# Reading a minibinder's interface with an acetyltransferase

The target is a ribosomal-protein-alanine N-acetyltransferase from Prolixibacteraceae: MEENQLVPAQKSDLKEIFELEQLCFDAEAFTRRQLRYLLSQAKGYFLLRRQESRISAFMILLKKKNSSGMRLYSIAVNPRFRGQGLGRIMLAEALKRAAADGFKYLTLEVSEENKPAVTLYLQQGFEVFGERRAYYKNGSTALLMRKAVGKSPEPLPNGL

The starting design is a 76-residue minibinder: MVKSVPDSLGDMVADQFEETPTEYFQREATKIFIALFEDIIEQIEESSSDEEREELKQELRERIGDFEEFVEKYIL

Backbone model:
């Protein structure tokens, strides 16, 4: 069963992804054109999970060239499925993938006005390392946050 | 909630090349735009509907405009 697992998004998911993006982000939502680029040409991961045959959450990770940080570009959680810890599940997977791909950090941007999210990320071990003033369309500042990754995987016997 | 908000497709492409030397970024980003054009052209060739084909042709025009904006901001 592919439900309740994070799987790569496909081009056929674009319409539903766009609808969820609009629902979650409104004025800050990516255009259909931007989502198509993120699905087809960007380097990284575009992952989603389904519950009840709907997308319950998706996330977008960018693998930046020549950078110590993988960038968590977006997490969207379907309001229908709130209260299940999906944001934490997605963040944990992002950290795992950043470590597995050899990045030193997972980085993200979050509105400084989103105090619950900022508090959550601080509690999860992220630190603020910068800001971008007037980053969001409402004029609010983005906090640049990062968390160190890079724990070595446990050694496995080769050829077993 | 985590959200990046690039102002344009070109800025979204540029986000992947943070901390990258300028000439390398310009060349690699241009290759990305070429691949986007080729993907749309392939879809036009595979289309079985005149309506779908015209929509794809319009999408290609818009993607060319995005590249013009990218060139103006990041190359010229």

The binder's N-terminal loop lies against target strands bearing Arg71, Tyr73 and Glu109. Its first two helices meet target Tyr37, and its third faces target Arg33 and Arg36.

All structures and outcomes here come from computer prediction, with nothing measured in a lab. Each mutant is compared with its parent, the best design so far.

## 1. Gln16Asp

Q: Binder Gln16, in helix 1, hydrogen-bonds to the backbone of target Lys43, Lys63 and Lys65. Would Gln16Asp make a poorer binder?

A: Yes, a far poorer one is predicted, with no reliable pose. Aspartate is shorter and lacks the amide donor, so it probably cannot keep the side-chain bonds.

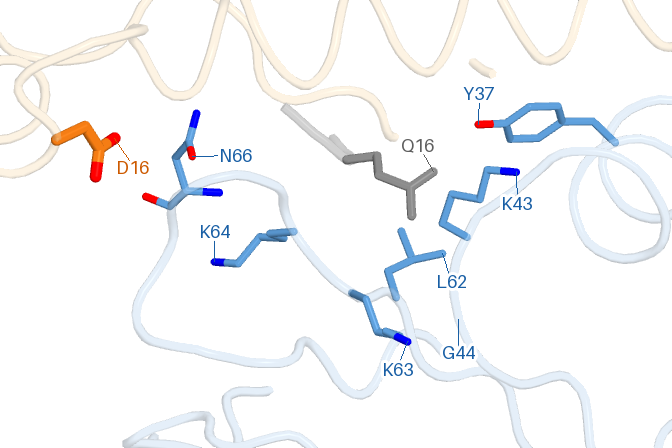
Gln16Asp laid onto the parent's pose, with the old side chain gray, the new one orange, and target residues including Lys43 and Lys63 blue. Here and below, any dashes link polar atoms that lie close in one sampled model; a bond that most other predictions lack is treated as absent in the text.

## 2. Asp15Ile

Q: Binder Asp15, in helix 1, forms a salt bridge with target Arg71 and a hydrogen bond with Tyr73. Is Asp15Ile a help or a liability?

A: It is a severe predicted liability, leaving the binder's placement uncertain. A hydrocarbon side chain can make neither polar interaction, which likely contributes.

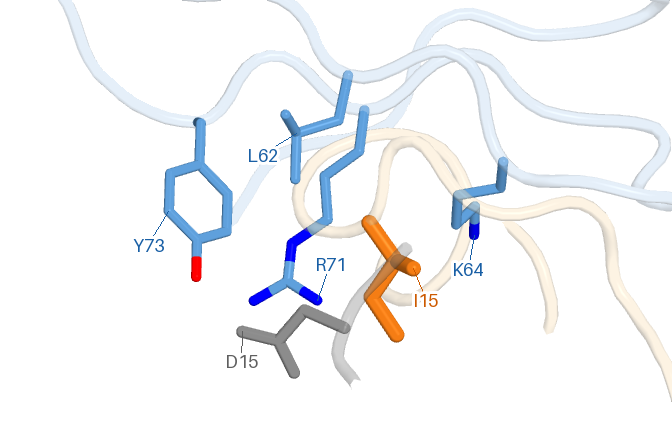
Asp15Ile laid onto the parent's pose near target Arg71 and Tyr73.

## 3. Met12Trp

Q: Binder Met12, in helix 1, nestles among target Phe30, Gln34, Tyr37, Leu38 and Tyr73. What would Met12Trp do to binding?

A: Binding is expected to weaken, and no trustworthy pose emerges. The rigid indole may be too bulky for this pocket.

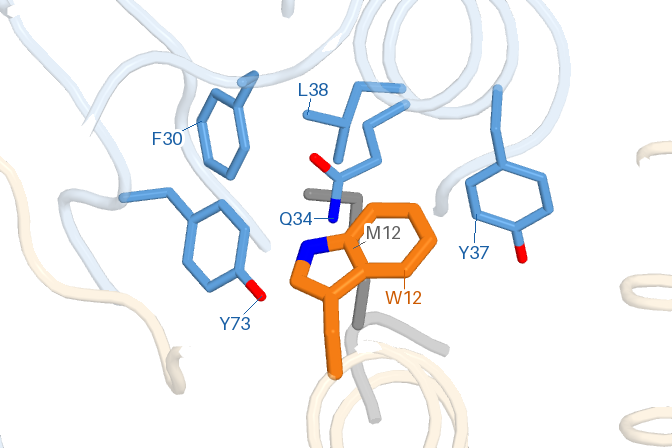
Met12Trp among target Phe30, Tyr37, Leu38 and Tyr73.

## 4. Val13Gly

Q: Binder Val13, in helix 1, rests against target Tyr37. Does Val13Gly tighten or loosen the modelled complex?

A: It loosens the complex greatly, leaving no clear arrangement. Glycine offers the aromatic ring no side chain and may also destabilize the helix.

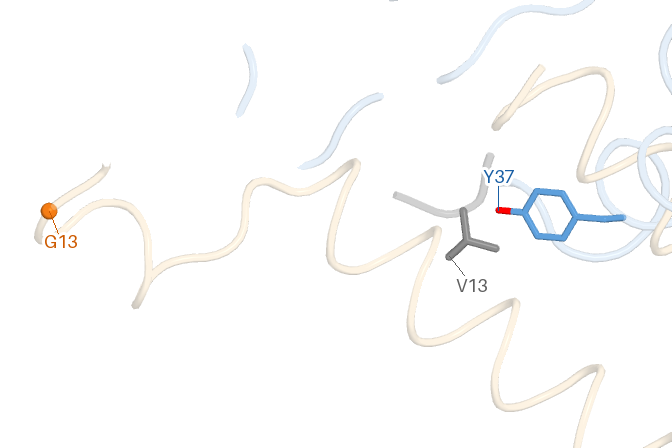
Val13Gly laid onto the parent's pose beside target Tyr37.

## 5. Ala35Ile

Q: Binder Ala35, in helix 2, only grazes target Gln41. What is the outcome of Ala35Ile?

A: A reduction in predicted binding, without a dependable pose. So light a contact explains little, though there may be no room for a larger, branched residue.

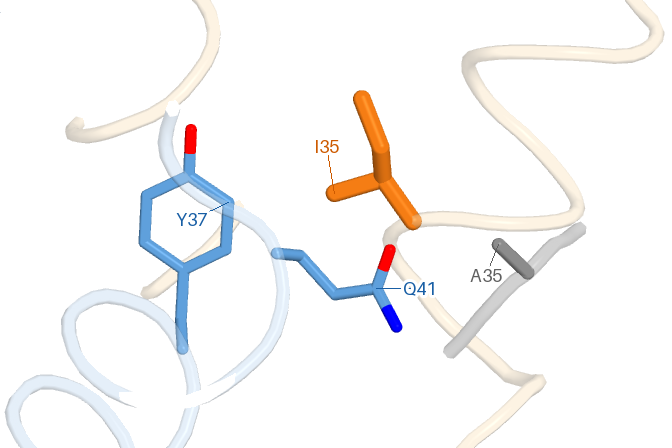
Ala35Ile laid onto the parent's pose near target Tyr37 and Gln41.

## 6. Asp15Met and Gln16Ala

Q: Binder Asp15 engages target Arg71 and Tyr73, while binder Gln16 bonds to the target's backbone. How would a mutant carrying Asp15Met and Gln16Ala fare?

A: Worse than the parent, the model suggests, and its position is unresolved. Losing both polar side chains probably matters, but their shares cannot be separated.

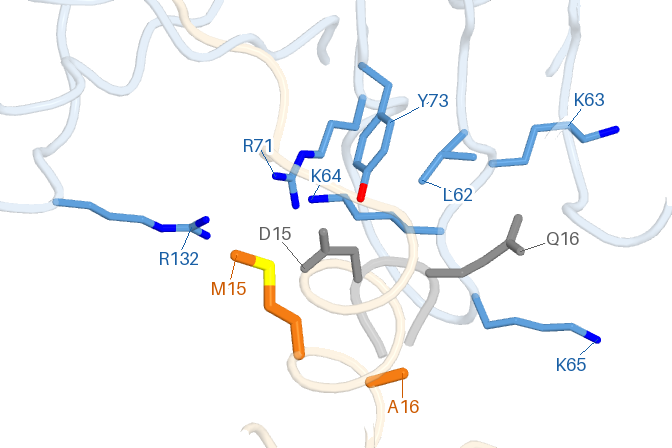
Asp15Met and Gln16Ala laid onto the parent's pose near target Lys63, Arg71 and Tyr73.

## 7. Met12Ile

Q: Binder Met12 occupies the pocket lined by target Phe30, Tyr37 and Tyr73. Suppose Met12Ile were present: would the binder be poorer?

A: Yes, it is predicted to be poorer, with no convincing fit. Isoleucine is hydrophobic too, so the pocket seems to need methionine's reach or flexibility.

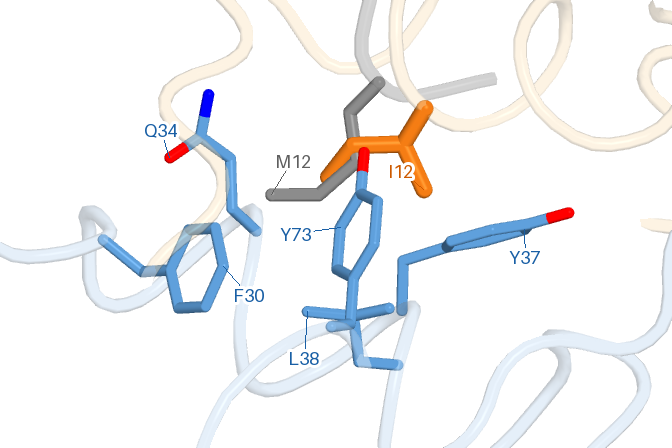
Met12Ile among target Phe30, Tyr37, Leu38 and Tyr73.

## 8. Val13Ile

Q: Binder Val13 leans on target Tyr37. Does Val13Ile improve binding, or is it a liability?

A: It improves predicted binding and is carried forward. Ile13 still meets target Tyr37, perhaps covering the ring better with its extra carbon. Elsewhere, binder Gln16 gains a hydrogen bond to that tyrosine, and binder Asp39 a salt bridge to target Arg36.

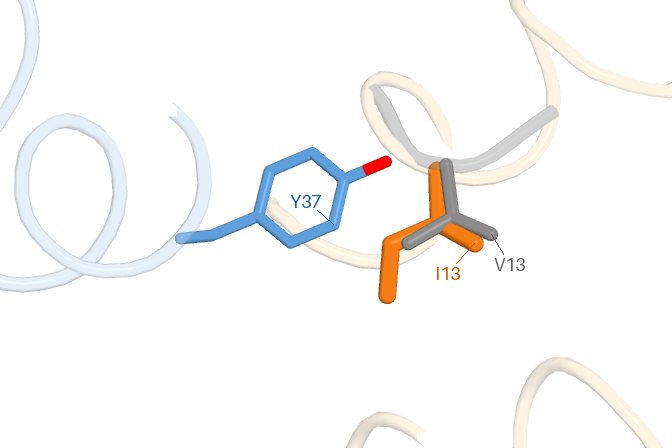
Val13Ile beside target Tyr37.

## 9. Glu18Val and Ala35Ile

Q: Binder loop residue Glu18 forms a salt bridge with target Lys64, and binder Ala35 brushes target Gln41. What would happen with Glu18Val and Ala35Ile together?

A: Computed binding weakens sharply, and the pose becomes unreliable. Ala35Ile alone hurts the earlier parent, and losing the charge pair may add to the cost.

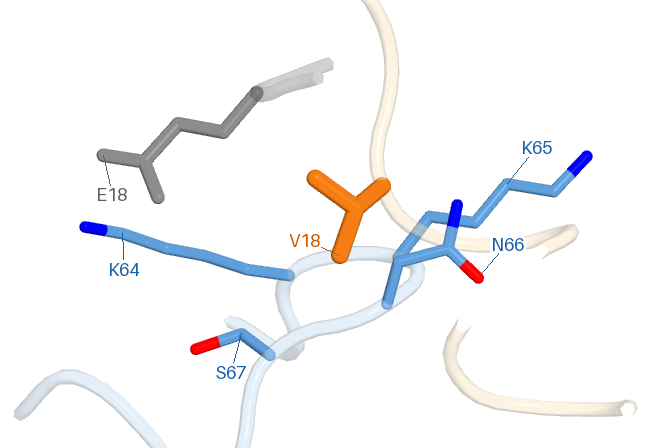
Glu18Val laid onto the parent's pose near target Lys64 and Asn66.

## 10. Gln16Asn and Ile32Thr

Q: Binder Gln16 bonds to target Tyr37 and nearby backbone, while binder Ile32, in helix 2, contacts target Tyr37 and Gln41. Do Gln16Asn and Ile32Thr tighten or loosen the complex?

A: They loosen the modelled complex greatly, leaving its geometry in doubt. Asparagine may fall short of its partners and threonine offers less nonpolar surface; either or both could be responsible.

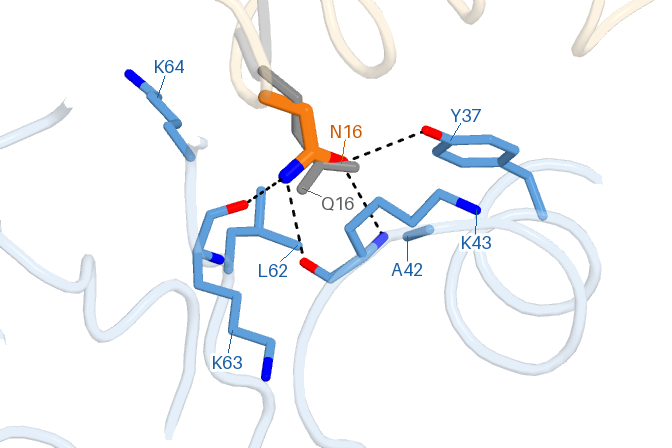
Gln16Asn near target Tyr37, Lys43 and Lys63.

## 11. Ile32Tyr

Q: Binder Ile32 sits against target Tyr37 and Gln41. What is the outcome of Ile32Tyr?

A: A large reduction in predicted binding, with no credible pose. A long aromatic side chain probably fits badly where compact isoleucine lies.

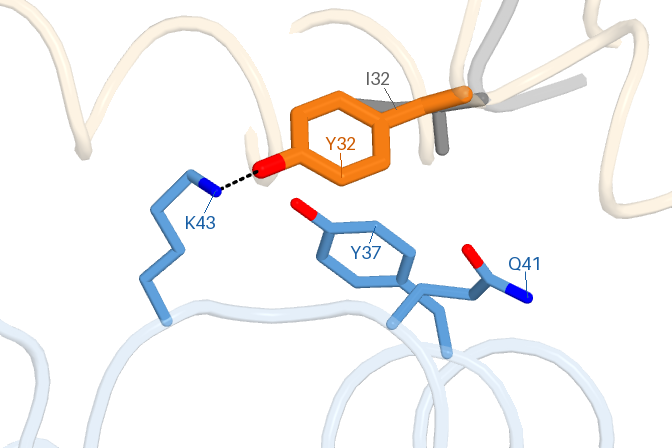
Ile32Tyr near target Tyr37, Gln41 and Lys43.

## 12. Ser4Leu

Q: Binder Ser4, in the N-terminal loop, hydrogen-bonds to target Arg71, Glu109 and the backbone of Tyr73. How would Ser4Leu fare?

A: It is predicted to be on par with the parent, which is kept. Leu4 gives up those bonds and lies against target Tyr135, which binder Val5 no longer touches. The new nonpolar packing may offset the losses.

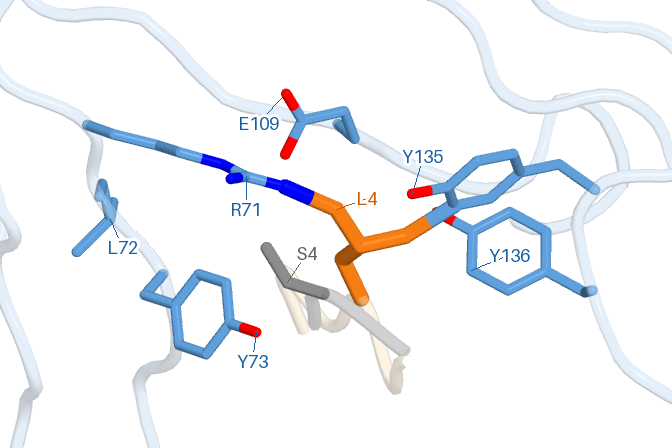
Ser4Leu near target Arg71, Glu109 and Tyr135.

## 13. Met12Asn

Q: Binder Met12 touches target Phe30, Leu38 and their pocket neighbors. Would Met12Asn make a poorer binder?

A: Yes, a much poorer one in the model, which cannot place it reliably. A short, polar amide would likely leave this largely hydrophobic pocket underfilled.

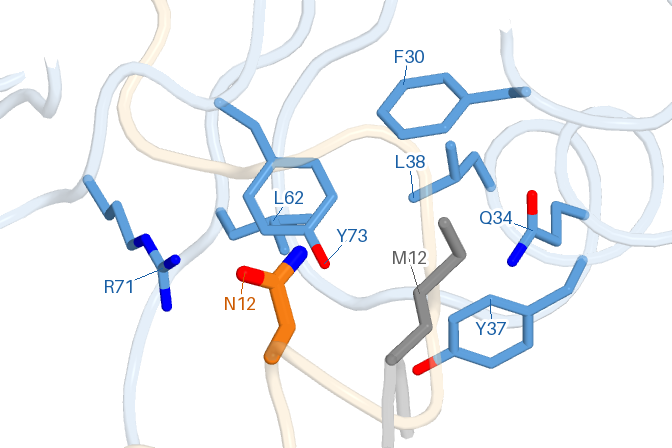
Met12Asn laid onto the parent's pose among target Phe30, Leu38 and Tyr73.

## 14. Ser4Tyr and Gln43Asp

Q: Binder Ser4 bonds to target Arg71, Tyr73 and Glu109, and binder Gln43, in helix 2, to target Arg36. Are Ser4Tyr and Gln43Asp a help or a liability?

A: Together they are a major predicted liability, with no settled pose. Since leucine is tolerated at position 4, tyrosine's bulk is a plausible cause, though neither substitution is tested alone.

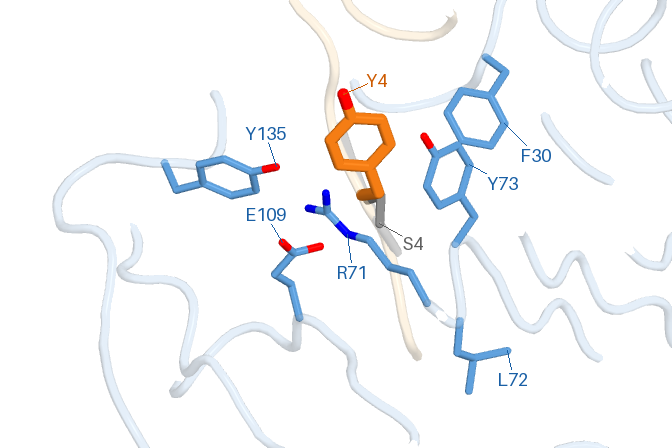
Ser4Tyr near target Arg71, Tyr73 and Glu109.

## 15. Arg63Met

Q: Binder Arg63, in helix 3, touches target Arg33 and bonds to its backbone, close to the positive charges of both Arg33 and Arg36. What would Arg63Met do?

A: Predicted binding improves greatly, and this mutant becomes the parent. Met63 still lies against target Arg33, while binder Leu36 and Ile40 now meet target Arg36. Relief of charge repulsion probably outweighs the polar contacts lost elsewhere, including binder Glu18's salt bridge.

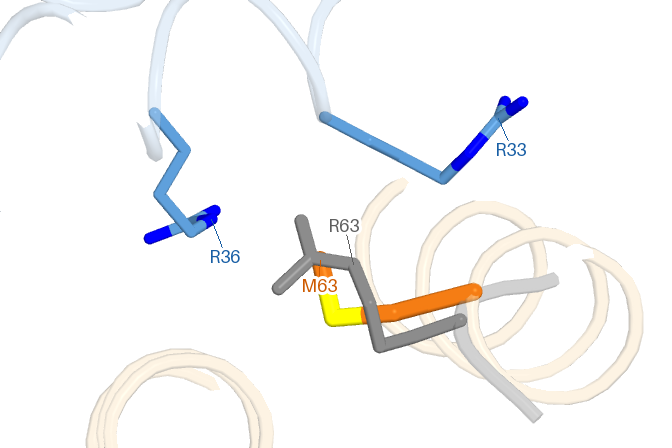
Arg63Met beside target Arg33 and Arg36.

## 16. Glu18Asp

Q: Binder Glu18 now touches and hydrogen-bonds to target Asn66. Does Glu18Asp tighten or loosen the complex?

A: Neither; modelled binding is about the same, and the parent stays. Asp18 keeps the hydrogen bond, so the shorter acid apparently suffices.

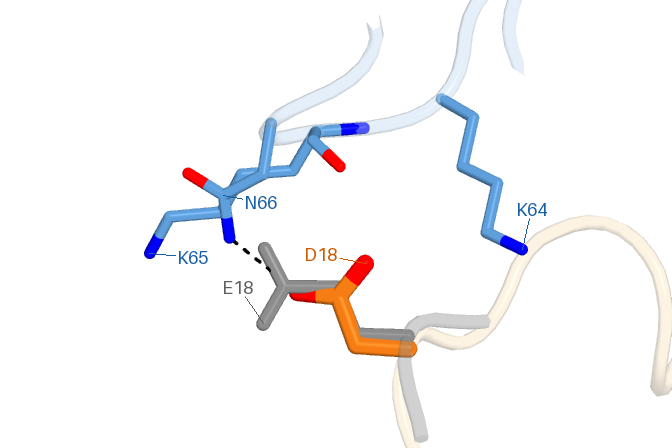
Glu18Asp near target Lys64, Lys65 and Asn66.

## 17. Val2Ala and Gln43Asp

Q: Binder Val2, in the N-terminal loop, contacts target Leu72, Leu108 and Tyr121, while binder Gln43 hydrogen-bonds to target Arg36. How would Val2Ala with Gln43Asp fare?

A: Better than the parent in the prediction, so both are carried forward. Ala2 still touches the leucines, and its backbone bonds to target Tyr121. Asp43 forms salt bridges with target Lys11 and Arg36. Either substitution could supply the gain, and the result adds to the suspicion that Ser4Tyr harms mutant 14.

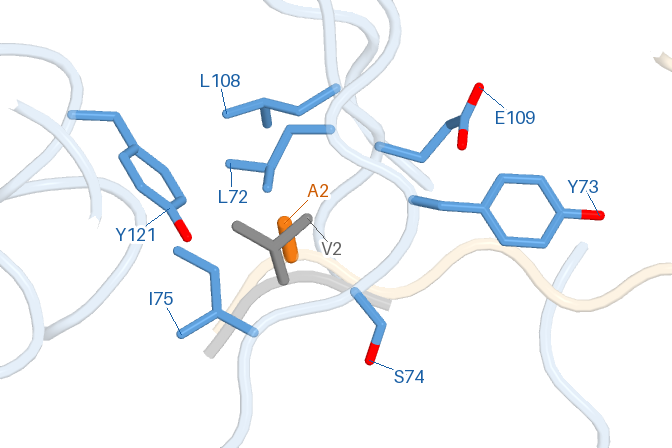
Val2Ala near target Leu72, Leu108 and Tyr121.

## 18. Met63Asp

Q: Binder Met63 lies along target Arg33. What is the outcome of Met63Asp?

A: A reduction in predicted binding, so methionine stays. Asp63 touches target Arg33 without forming a salt bridge, and binder Glu55 loses its bridge to target Arg32. This position may favor nonpolar contact with arginine's stem, especially with the binder's acidic Glu59, Glu62 and Asp66 already nearby.

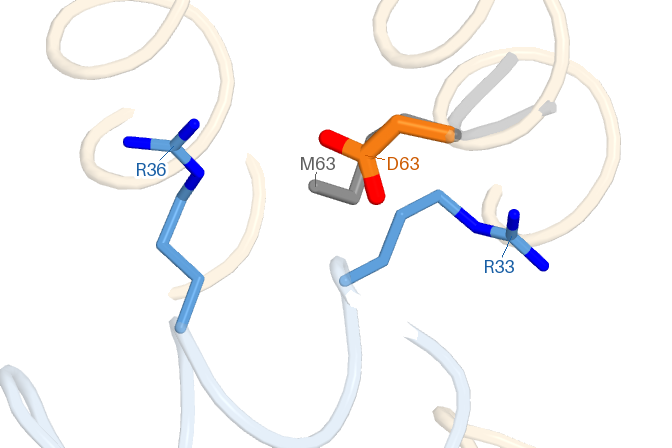
Met63Asp beside target Arg33 and Arg36.

## The resulting design

The best design overall is mutant 17, carrying Val2Ala, Val13Ile, Gln43Asp and Arg63Met. It has a confidently modelled interface and is predicted to bind far better than the start.

Its sequence is: MAKSVPDSLGDMIADQFEETPTEYFQREATKIFIALFEDIIEDIEESSSDEEREELKQELREMIGDFEEFVEKYIL

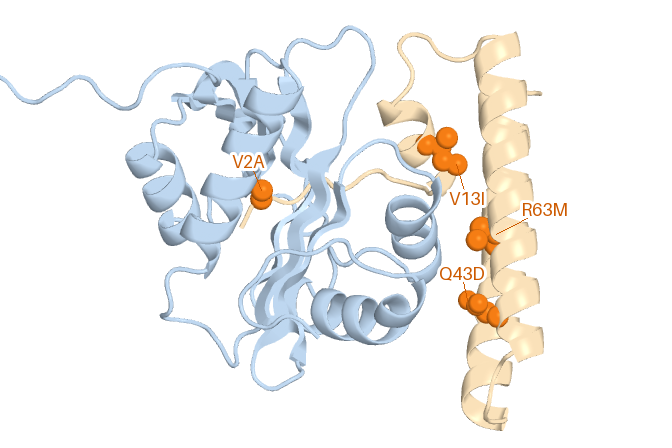
The whole final complex, with the target pale blue, the binder pale orange and the side chains that differ from the start as orange spheres.

## What this target wants from a binder

The predictions favor close hydrophobic packing around target Tyr37. That means flexible methionine at binder position 12, isoleucine at 13 and 32, and small alanine at 35. Beside this patch, they favor keeping binder Asp15 for target Arg71 and Tyr73, and binder Gln16 for reaching the target's backbone.

Along the target's basic surface of Lys11, Arg32, Arg33 and Arg36, the favored design presents acids, including binder Asp43, which succeeds together with Ala2. Charge matching has limits, however: at binder position 63, neutral methionine outranks both arginine and aspartate.

Leucine at binder position 4 and aspartate at 18 appear tolerated. The predictions argue against bulky, branched or short polar replacements at 12, glycine at 13, loss of the polar groups at 15 and 16, added bulk at 32 or 35, probably tyrosine at 4, and a positive charge at 63 facing the target's arginines.